# Fitting a nanobody to the aromatic face of a YchJ-like protein

A tryptophan sits on a helix of our target, a bacterial YchJ-like middle NTF2-like domain-containing protein. It belongs to a site rich in aromatic rings, bordered by a polar turn carrying histidine, asparagine and lysine.

The target sequence is: MTKEKLCPCGSKLKYDNCCQIFIDRIKLPKTPEQLMRSRYTAYSMANIDYIQETMCGDALQDFDALDARNWAQSVKWLKLEVVRSNMSTEYTGIVEFIAYYRYHNKKHRLHEVSQFELIDQRWYYTGQLNL

The starting nanobody is: QLQLQESGPGLVKPSETLSLTCTVSGGSIRKENVFNGWIRQPPGKGLEWIGHIDHEEDTYYNPSLENRVTISVDTSKNQFSLKLSSVTAADTAVYYCARIEISFAHGGGKIVRGQGTLVTVSS

Predicted starting complex, target first:
Amino acid sequence: MTKEKLCPCGSKLKYDNCCQIFIDRIKLPKTPEQLMRSRYTAYSMANIDYIQETMCGDALQDFDALDARNWAQSVKWLKLEVVRSNMSTEYTGIVEFIAYYRYHNKKHRLHEVSQFELIDQRWYYTGQLNL
Amino acid sequence: QLQLQESGPGLVKPSETLSLTCTVSGGSIRKENVFNGWIRQPPGKGLEWIGHIDHEEDTYYNPSLENRVTISVDTSKNQFSLKLSSVTAADTAVYYCARIEISFAHGGGKIVRGQGTLVTVSS
């Protein structure tokens, strides 16, 4: 296993000292931003179990694991830029980000404001805001 | 809810052009994270991707079909279309329009398909 790779999330930390600790369930993310970065990294590795495990609410109701896995295998995530992250309340937060991906040899970007909730001491992705 | 509906002739003569339209309701076809396209299933066979078109109208076609395929959009009608030229009996299939929307809520993508329409290529 290569422990020398930088984390795909763009933190400039090594993967095994960044998102891997969350994806391997060694620790839980403590902020919405940590969760969002770990979910981005899991997407880049097609780790759909982590994606499904870290979401709840309406976002989870629309989730289809087979479609998610098929799509994750056809997309290459290139770069993540976190624009801002804020706590709205003690139990809610947002992360605004831009993620770049390649699909059929063309570069695209996803600009999203993701919503997060702290439920029973765990952060979950709950949806997105319109920009 | 977002819905896709195929329309077009169900019978096409050999050597002619197959032409189908997909009408989308409940969402815009022109959106940065949205890809609209076509898949087909010949009788007794698996699904075959035909191609798709993005919000900048760039097209991406299955290499096996790319010389005969045109996918286009009409944003004013919220429709996209397929033209497949020089058809033969091998092009007989159920044709589905499809929309892929990218977001983190769907593991990178959610796919919505129409009900499908049978197109038979026959004299």

Both chains are numbered sequentially, with no antibody numbering scheme. At the start, the binder's CDR3 loop lies against that tryptophan, Trp71, and sets its own Phe104 among target Tyr40, Tyr43, Trp77, Phe97 and Leu110. CDR1 meets the target's strands, while CDR2 faces the turn at target His104 and Lys106.

Each mutant is made from the template, meaning the best design so far, and is compared with it. Every structure here is a computer prediction, and every outcome is calculated from its interface rather than measured.

## CDR3 and CDR1 on the helix and strands

The first mutant carries Ile111→Glu in CDR3, and predicted affinity rises. The isoleucine only grazes target Asp67, and the glutamate is just as lightly engaged with target Trp71. Elsewhere, binder Glu32 loses its salt bridge to target Arg109. These contacts do not explain the gain, but Glu111 joins the template.

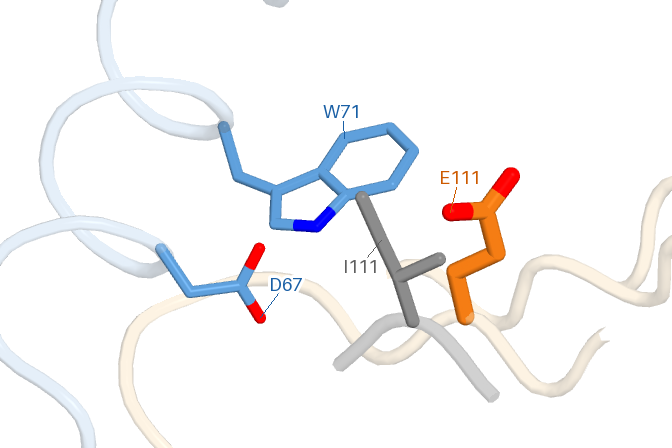
Binder Ile111→Glu, with the old side chain in gray, the new one in orange, and target Asp67 and Trp71 in blue. Here and below, any dashes link polar atoms that lie close in one sampled model; the description keeps to bonds found in a majority of the models.

In CDR1, Asn33→Leu brings a large predicted loss. The asparagine rests against target Tyr101 and Leu110, hydrogen bonding to that tyrosine and to the backbone of target Arg109. With leucine, the model cannot place the binder reliably. A bulkier, nonpolar side chain may fit poorly beside these polar groups.

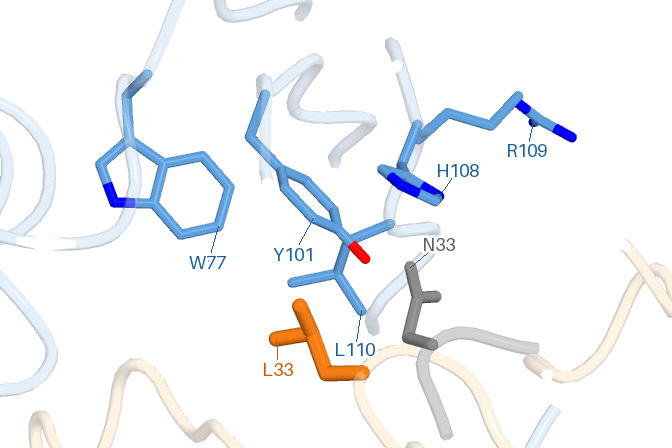
Binder Asn33→Leu with target Trp77, Tyr101, His108, Arg109 and Leu110.

Pairing Ile102→Leu with Ser103→Thr in CDR3 makes the nanobody less likely to bind, by the model. Leucine keeps the isoleucine's target partners, Trp71, Trp77 and Tyr101. Threonine, however, gives up the serine's hydrogen bond to target Glu112 and only skims the surface. Binder Phe104 also loses a backbone hydrogen bond to target Tyr43, although the salt bridge from binder Glu32 returns. Both substitutions alter side-chain branching, and either could be responsible.

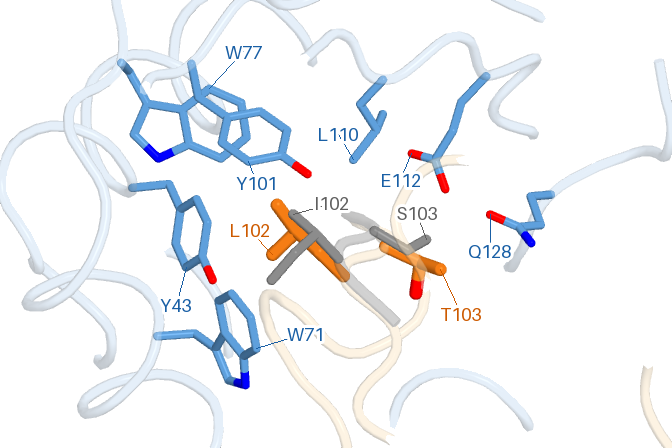
Binder Ile102→Leu and Ser103→Thr with target residues including Trp71, Trp77, Tyr101 and Glu112.

With Ile100→Phe and Gly109→Leu, also in CDR3, predicted affinity falls sharply. Ile100 leans on target Trp71, whereas the larger phenylalanine finds no stable partner. Gly109 brushes target Asp67 and Trp71, and its replacement presses against the tryptophan, which also gains a hydrogen bond from the backbone of binder Gly108. The added bulk may reseat the loop unfavorably, though the two effects cannot be separated here.

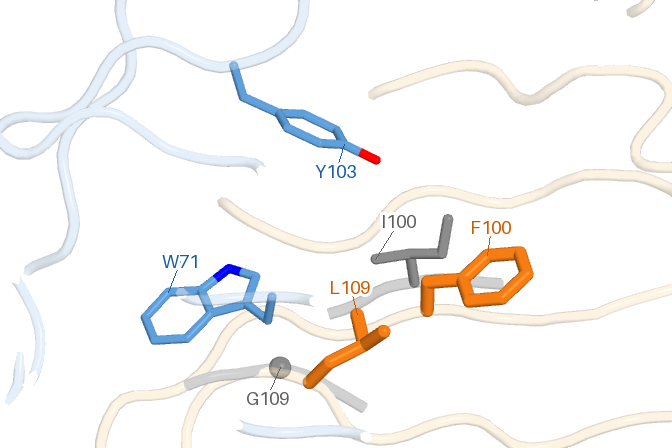
Binder Ile100→Phe and Gly109→Leu with target Trp71 and Tyr103.

Back in CDR1, Asn33→Ile gives a large predicted loss. Isoleucine still touches target Leu110, but it has no amide to bond with target Tyr101 or Arg109, and binder Phe104 loses its backbone bond to target Tyr43. New contacts from binder Glu32, Tyr60 and Ile102 do not compensate. As with leucine, a bulky hydrophobic group seems ill suited to this spot.

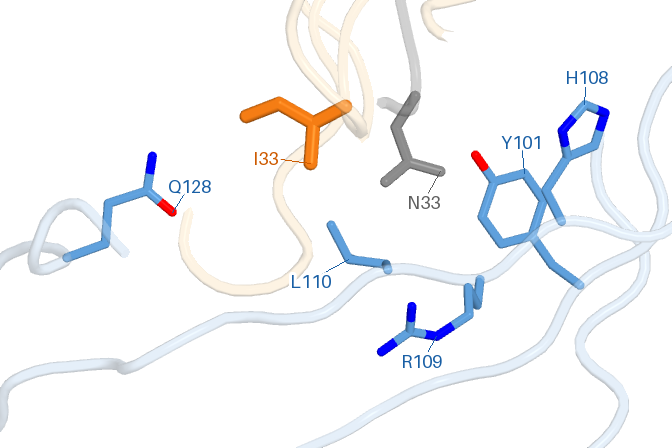
Binder Asn33→Ile with target Tyr101, His108, Arg109, Leu110 and Gln128.

The CDR3 substitution Gly109→Asp leaves the design far less likely to bind, by the model. Aspartate lies against target Trp71, which glycine scarcely reaches. Meanwhile, binder Asn33 loses its packing against target Tyr101, and binder Phe104 its backbone bond to target Tyr43. Both mutants with a side chain at 109 fare badly, suggesting that the loop needs glycine's small size or backbone freedom.

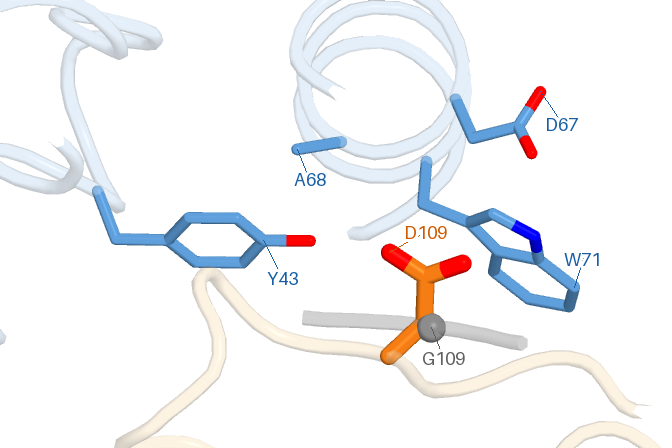
Binder Gly109→Asp with target Tyr43, Asp67, Ala68 and Trp71.

Phe35→Arg in CDR1 sends predicted affinity steeply down. The phenylalanine nestles against target Tyr103 and His108, while the arginine mutant yields no trustworthy bound arrangement. A flexible, charged chain is probably a poor substitute for a flat hydrophobic ring among these aromatic neighbors.

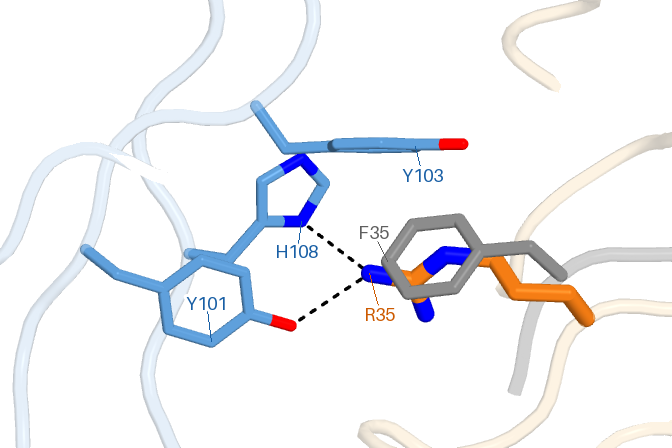
Binder Phe35→Arg with target Tyr101, Tyr103 and His108.

## CDR2 at the polar turn

Tyr60→Asp in CDR2 produces a predicted gain. The tyrosine simply lies along target Lys106. Aspartate keeps that contact and adds target Asn105, hydrogen bonding to both its side chain and its backbone. The binder's backbone joins in, with Thr59 bonding to target Lys106 and Tyr61 to target Asn105.

In exchange, binder Asp54, Glu56 and Asp58 lose their salt bridges to that lysine. Exposed salt bridges often contribute little because water competes for the charges, so a short polar residue that lets the backbone approach the turn may be worth more. Asp60 is carried forward alongside Glu111.

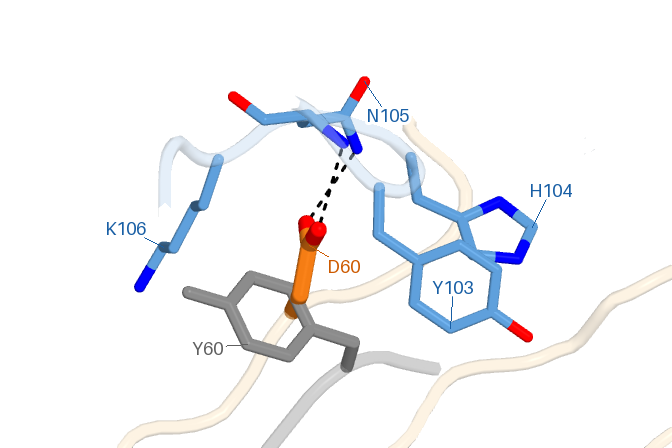
Binder Tyr60→Asp with target Tyr103, His104, Asn105 and Lys106.

## CDR1 and its neighbors along the strands

Asn33→Gly in CDR1 leaves predicted affinity about level. Glycine gives up the hydrogen bonds to target Tyr101 and Arg109, keeping only faint contact with target Tyr101 and Leu110, while binder Ile100 picks up target Trp71. Those bonds thus look dispensable in this template, and the earlier losses with leucine and isoleucine more likely reflect unwelcome hydrophobic bulk. The template keeps Asn33.

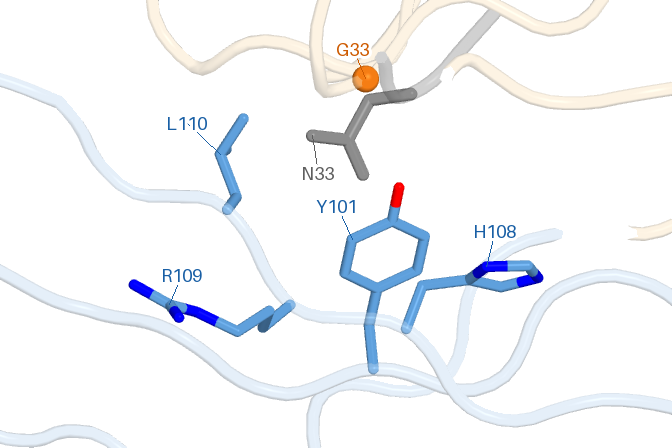
Binder Asn33→Gly with target Tyr101, His108, Arg109 and Leu110.

Earlier in the same loop, Ser28→Pro makes no appreciable difference to modelled binding. Neither residue holds a lasting contact with the target. Proline restricts the backbone, but that appears neither to help nor to hurt here, and serine stays.

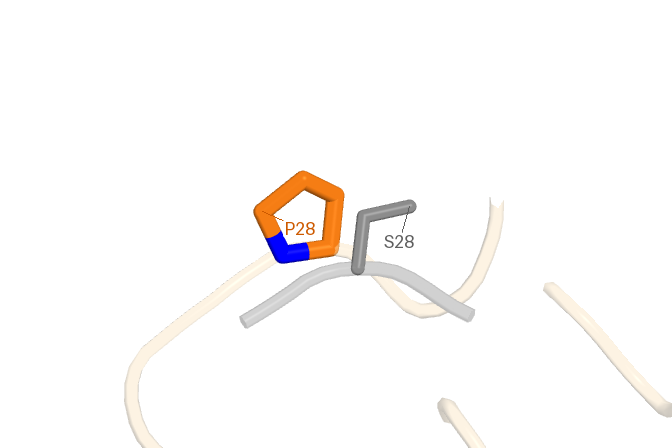
Binder Ser28→Pro, with no target residue near enough to draw.

The nearby Arg30→Leu mutant is about as likely to bind as the template, by the model. Neither side chain consistently reaches the target, which may be why trading a positive charge for a hydrophobic group matters so little. The substitution is not kept.

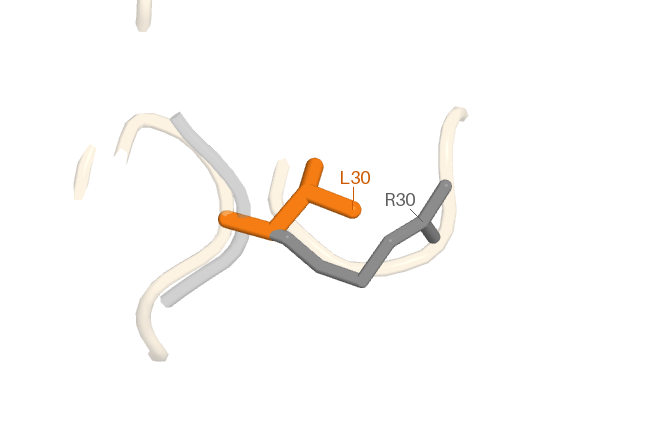
Binder Arg30→Leu, with no target residue within drawing range.

Phe35→Leu, again in CDR1, lowers predicted affinity. In this template the ring touches target Tyr101, Tyr103 and His108, and leucine misses Tyr101. Binder Asn33 also lets go of target Tyr101 and Arg109, bonding instead to the backbone of target His111. Binder Ile100 and Ile102 gain contact with target Trp71 and Leu110, respectively, without making up the difference. Hydrophobicity alone apparently cannot replace the ring's breadth.

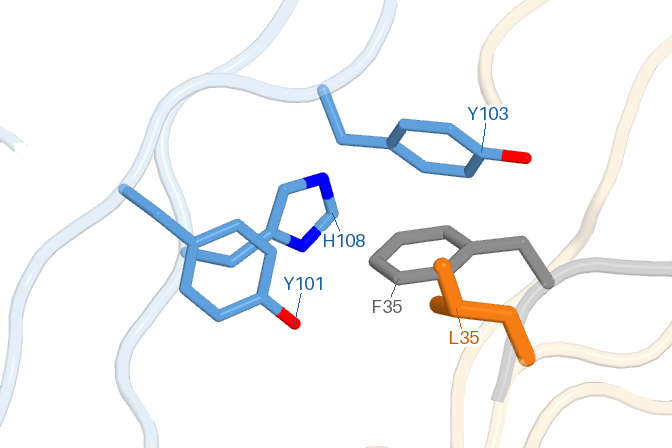
Binder Phe35→Leu with target Tyr101, Tyr103 and His108.

Tested alone, the CDR3 substitution Ile102→Leu causes a large predicted loss. Isoleucine spans target Trp71, Trp77 and Tyr101, but here leucine leaves both tryptophans and sits against target Tyr101 and Tyr103. Binder Asn33 and Phe35 lose their packing against Tyr101, and binder Gly108 loses its backbone bond to target Tyr43.

Since the two side chains are isomers, shape is the likely cause. Leucine keeps the tryptophans in the earlier double mutant and still accompanies a loss, so touching the same residues need not mean fitting them equally well.

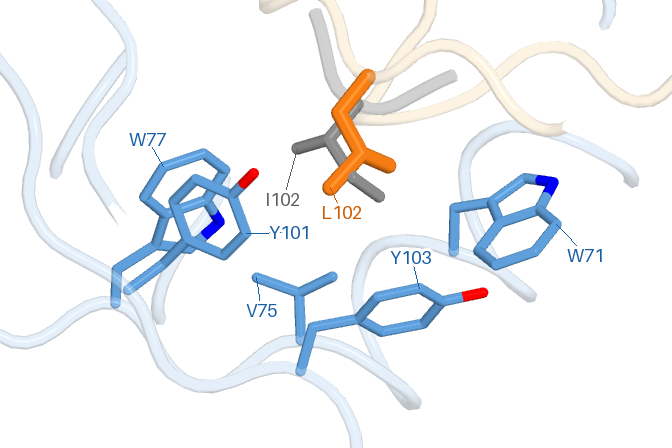
Binder Ile102→Leu with target Trp71, Val75, Trp77, Tyr101 and Tyr103.

When Phe35→Leu in CDR1 is combined with Thr59→Tyr in CDR2, predicted affinity falls. Binder position 59 bonds to target Lys106 through its backbone, which tyrosine does as well. Leu35 again misses target Tyr101, and the surrounding contacts shift as they do with Phe35→Leu alone. That substitution probably accounts for the loss, with no rescue from the tyrosine.

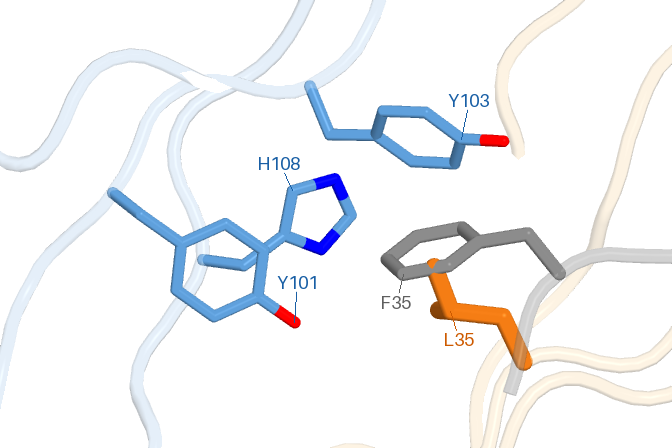
The Phe35→Leu substitution of this binder pair, with target Tyr101, Tyr103 and His108.

## The aromatic surfaces under CDR3 and CDR1

Ile100→Val and Gly108→Leu together in CDR3 raise predicted affinity. Ile100 touches target Tyr103 in the template, and the smaller valine meets both Tyr103 and Trp71. Gly108 offers a backbone hydrogen bond to target Tyr43, whereas leucine settles its side chain among target Tyr43, Trp71, Ala72 and Trp77. Binder Gly107 also loses its backbone bond to Tyr43, while binder Gly109 gains one to Trp71.

Covering this hydrophobic patch plausibly outweighs the lost hydrogen bonds, but neither substitution is tested alone, so the gain belongs to the pair. Both enter the template.

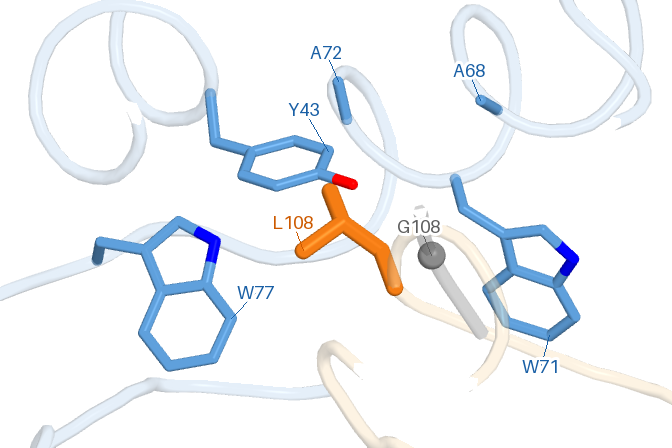
Binder Gly108→Leu with target Tyr43, Ala68, Trp71, Ala72 and Trp77.

Phe35→Ser in CDR1 makes binding far less likely, by the model. The ring that lies against target Tyr101, Tyr103 and His108 gives way to a small hydroxyl-bearing side chain, and no dependable complex emerges. Taken with arginine and leucine, serine suggests that this position needs a broad hydrophobic face. Phe35 stays.

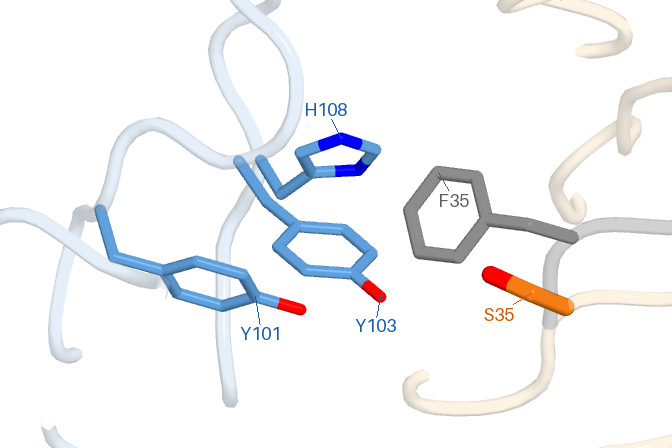
Binder Phe35→Ser with target Tyr101, Tyr103 and His108.

## The whole interface

The best design combines Tyr60→Asp, Ile100→Val, Gly108→Leu and Ile111→Glu. It shows a large predicted gain over the starting nanobody, and its interface is modelled with confidence.

Its sequence is: QLQLQESGPGLVKPSETLSLTCTVSGGSIRKENVFNGWIRQPPGKGLEWIGHIDHEEDTDYNPSLENRVTISVDTSKNQFSLKLSSVTAADTAVYYCARVEISFAHGLGKEVRGQGTLVTVSS

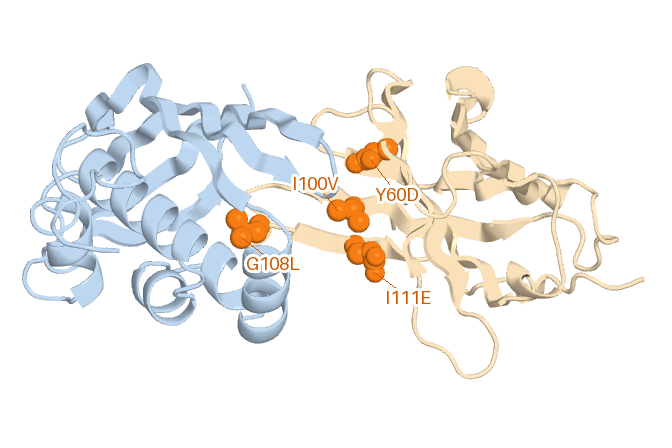
The final complex, with the target in pale blue, the binder in pale orange and the side chains that differ from the start as orange spheres.

The predictions favor closely fitted hydrophobic side chains over the target's aromatic surface. That means phenylalanine at binder position 35, against target Tyr101, Tyr103 and His108, and isoleucine at 102, reaching target Trp71 and Trp77. Binder Val100 and Leu108 are favored as a pair around Trp71. Binder Phe104 sits among target aromatics and Ser103 bonds to target Glu112, though the former is never varied and the latter never alone.

At the target's Asn105 and Lys106, the predictions favor a short polar residue, aspartate, at binder position 60, with backbone hydrogen bonds on either side, even at some cost in salt bridges. Glutamate is preferred to isoleucine at binder 111 for unclear reasons, while positions 28 and 30 are indifferent to the substitutions tried.

The binder changes to avoid, by the model, are bulky hydrophobic residues at 33, where asparagine or glycine serves, a side chain in place of Gly109, leucine at 102, and loss of the ring at 35.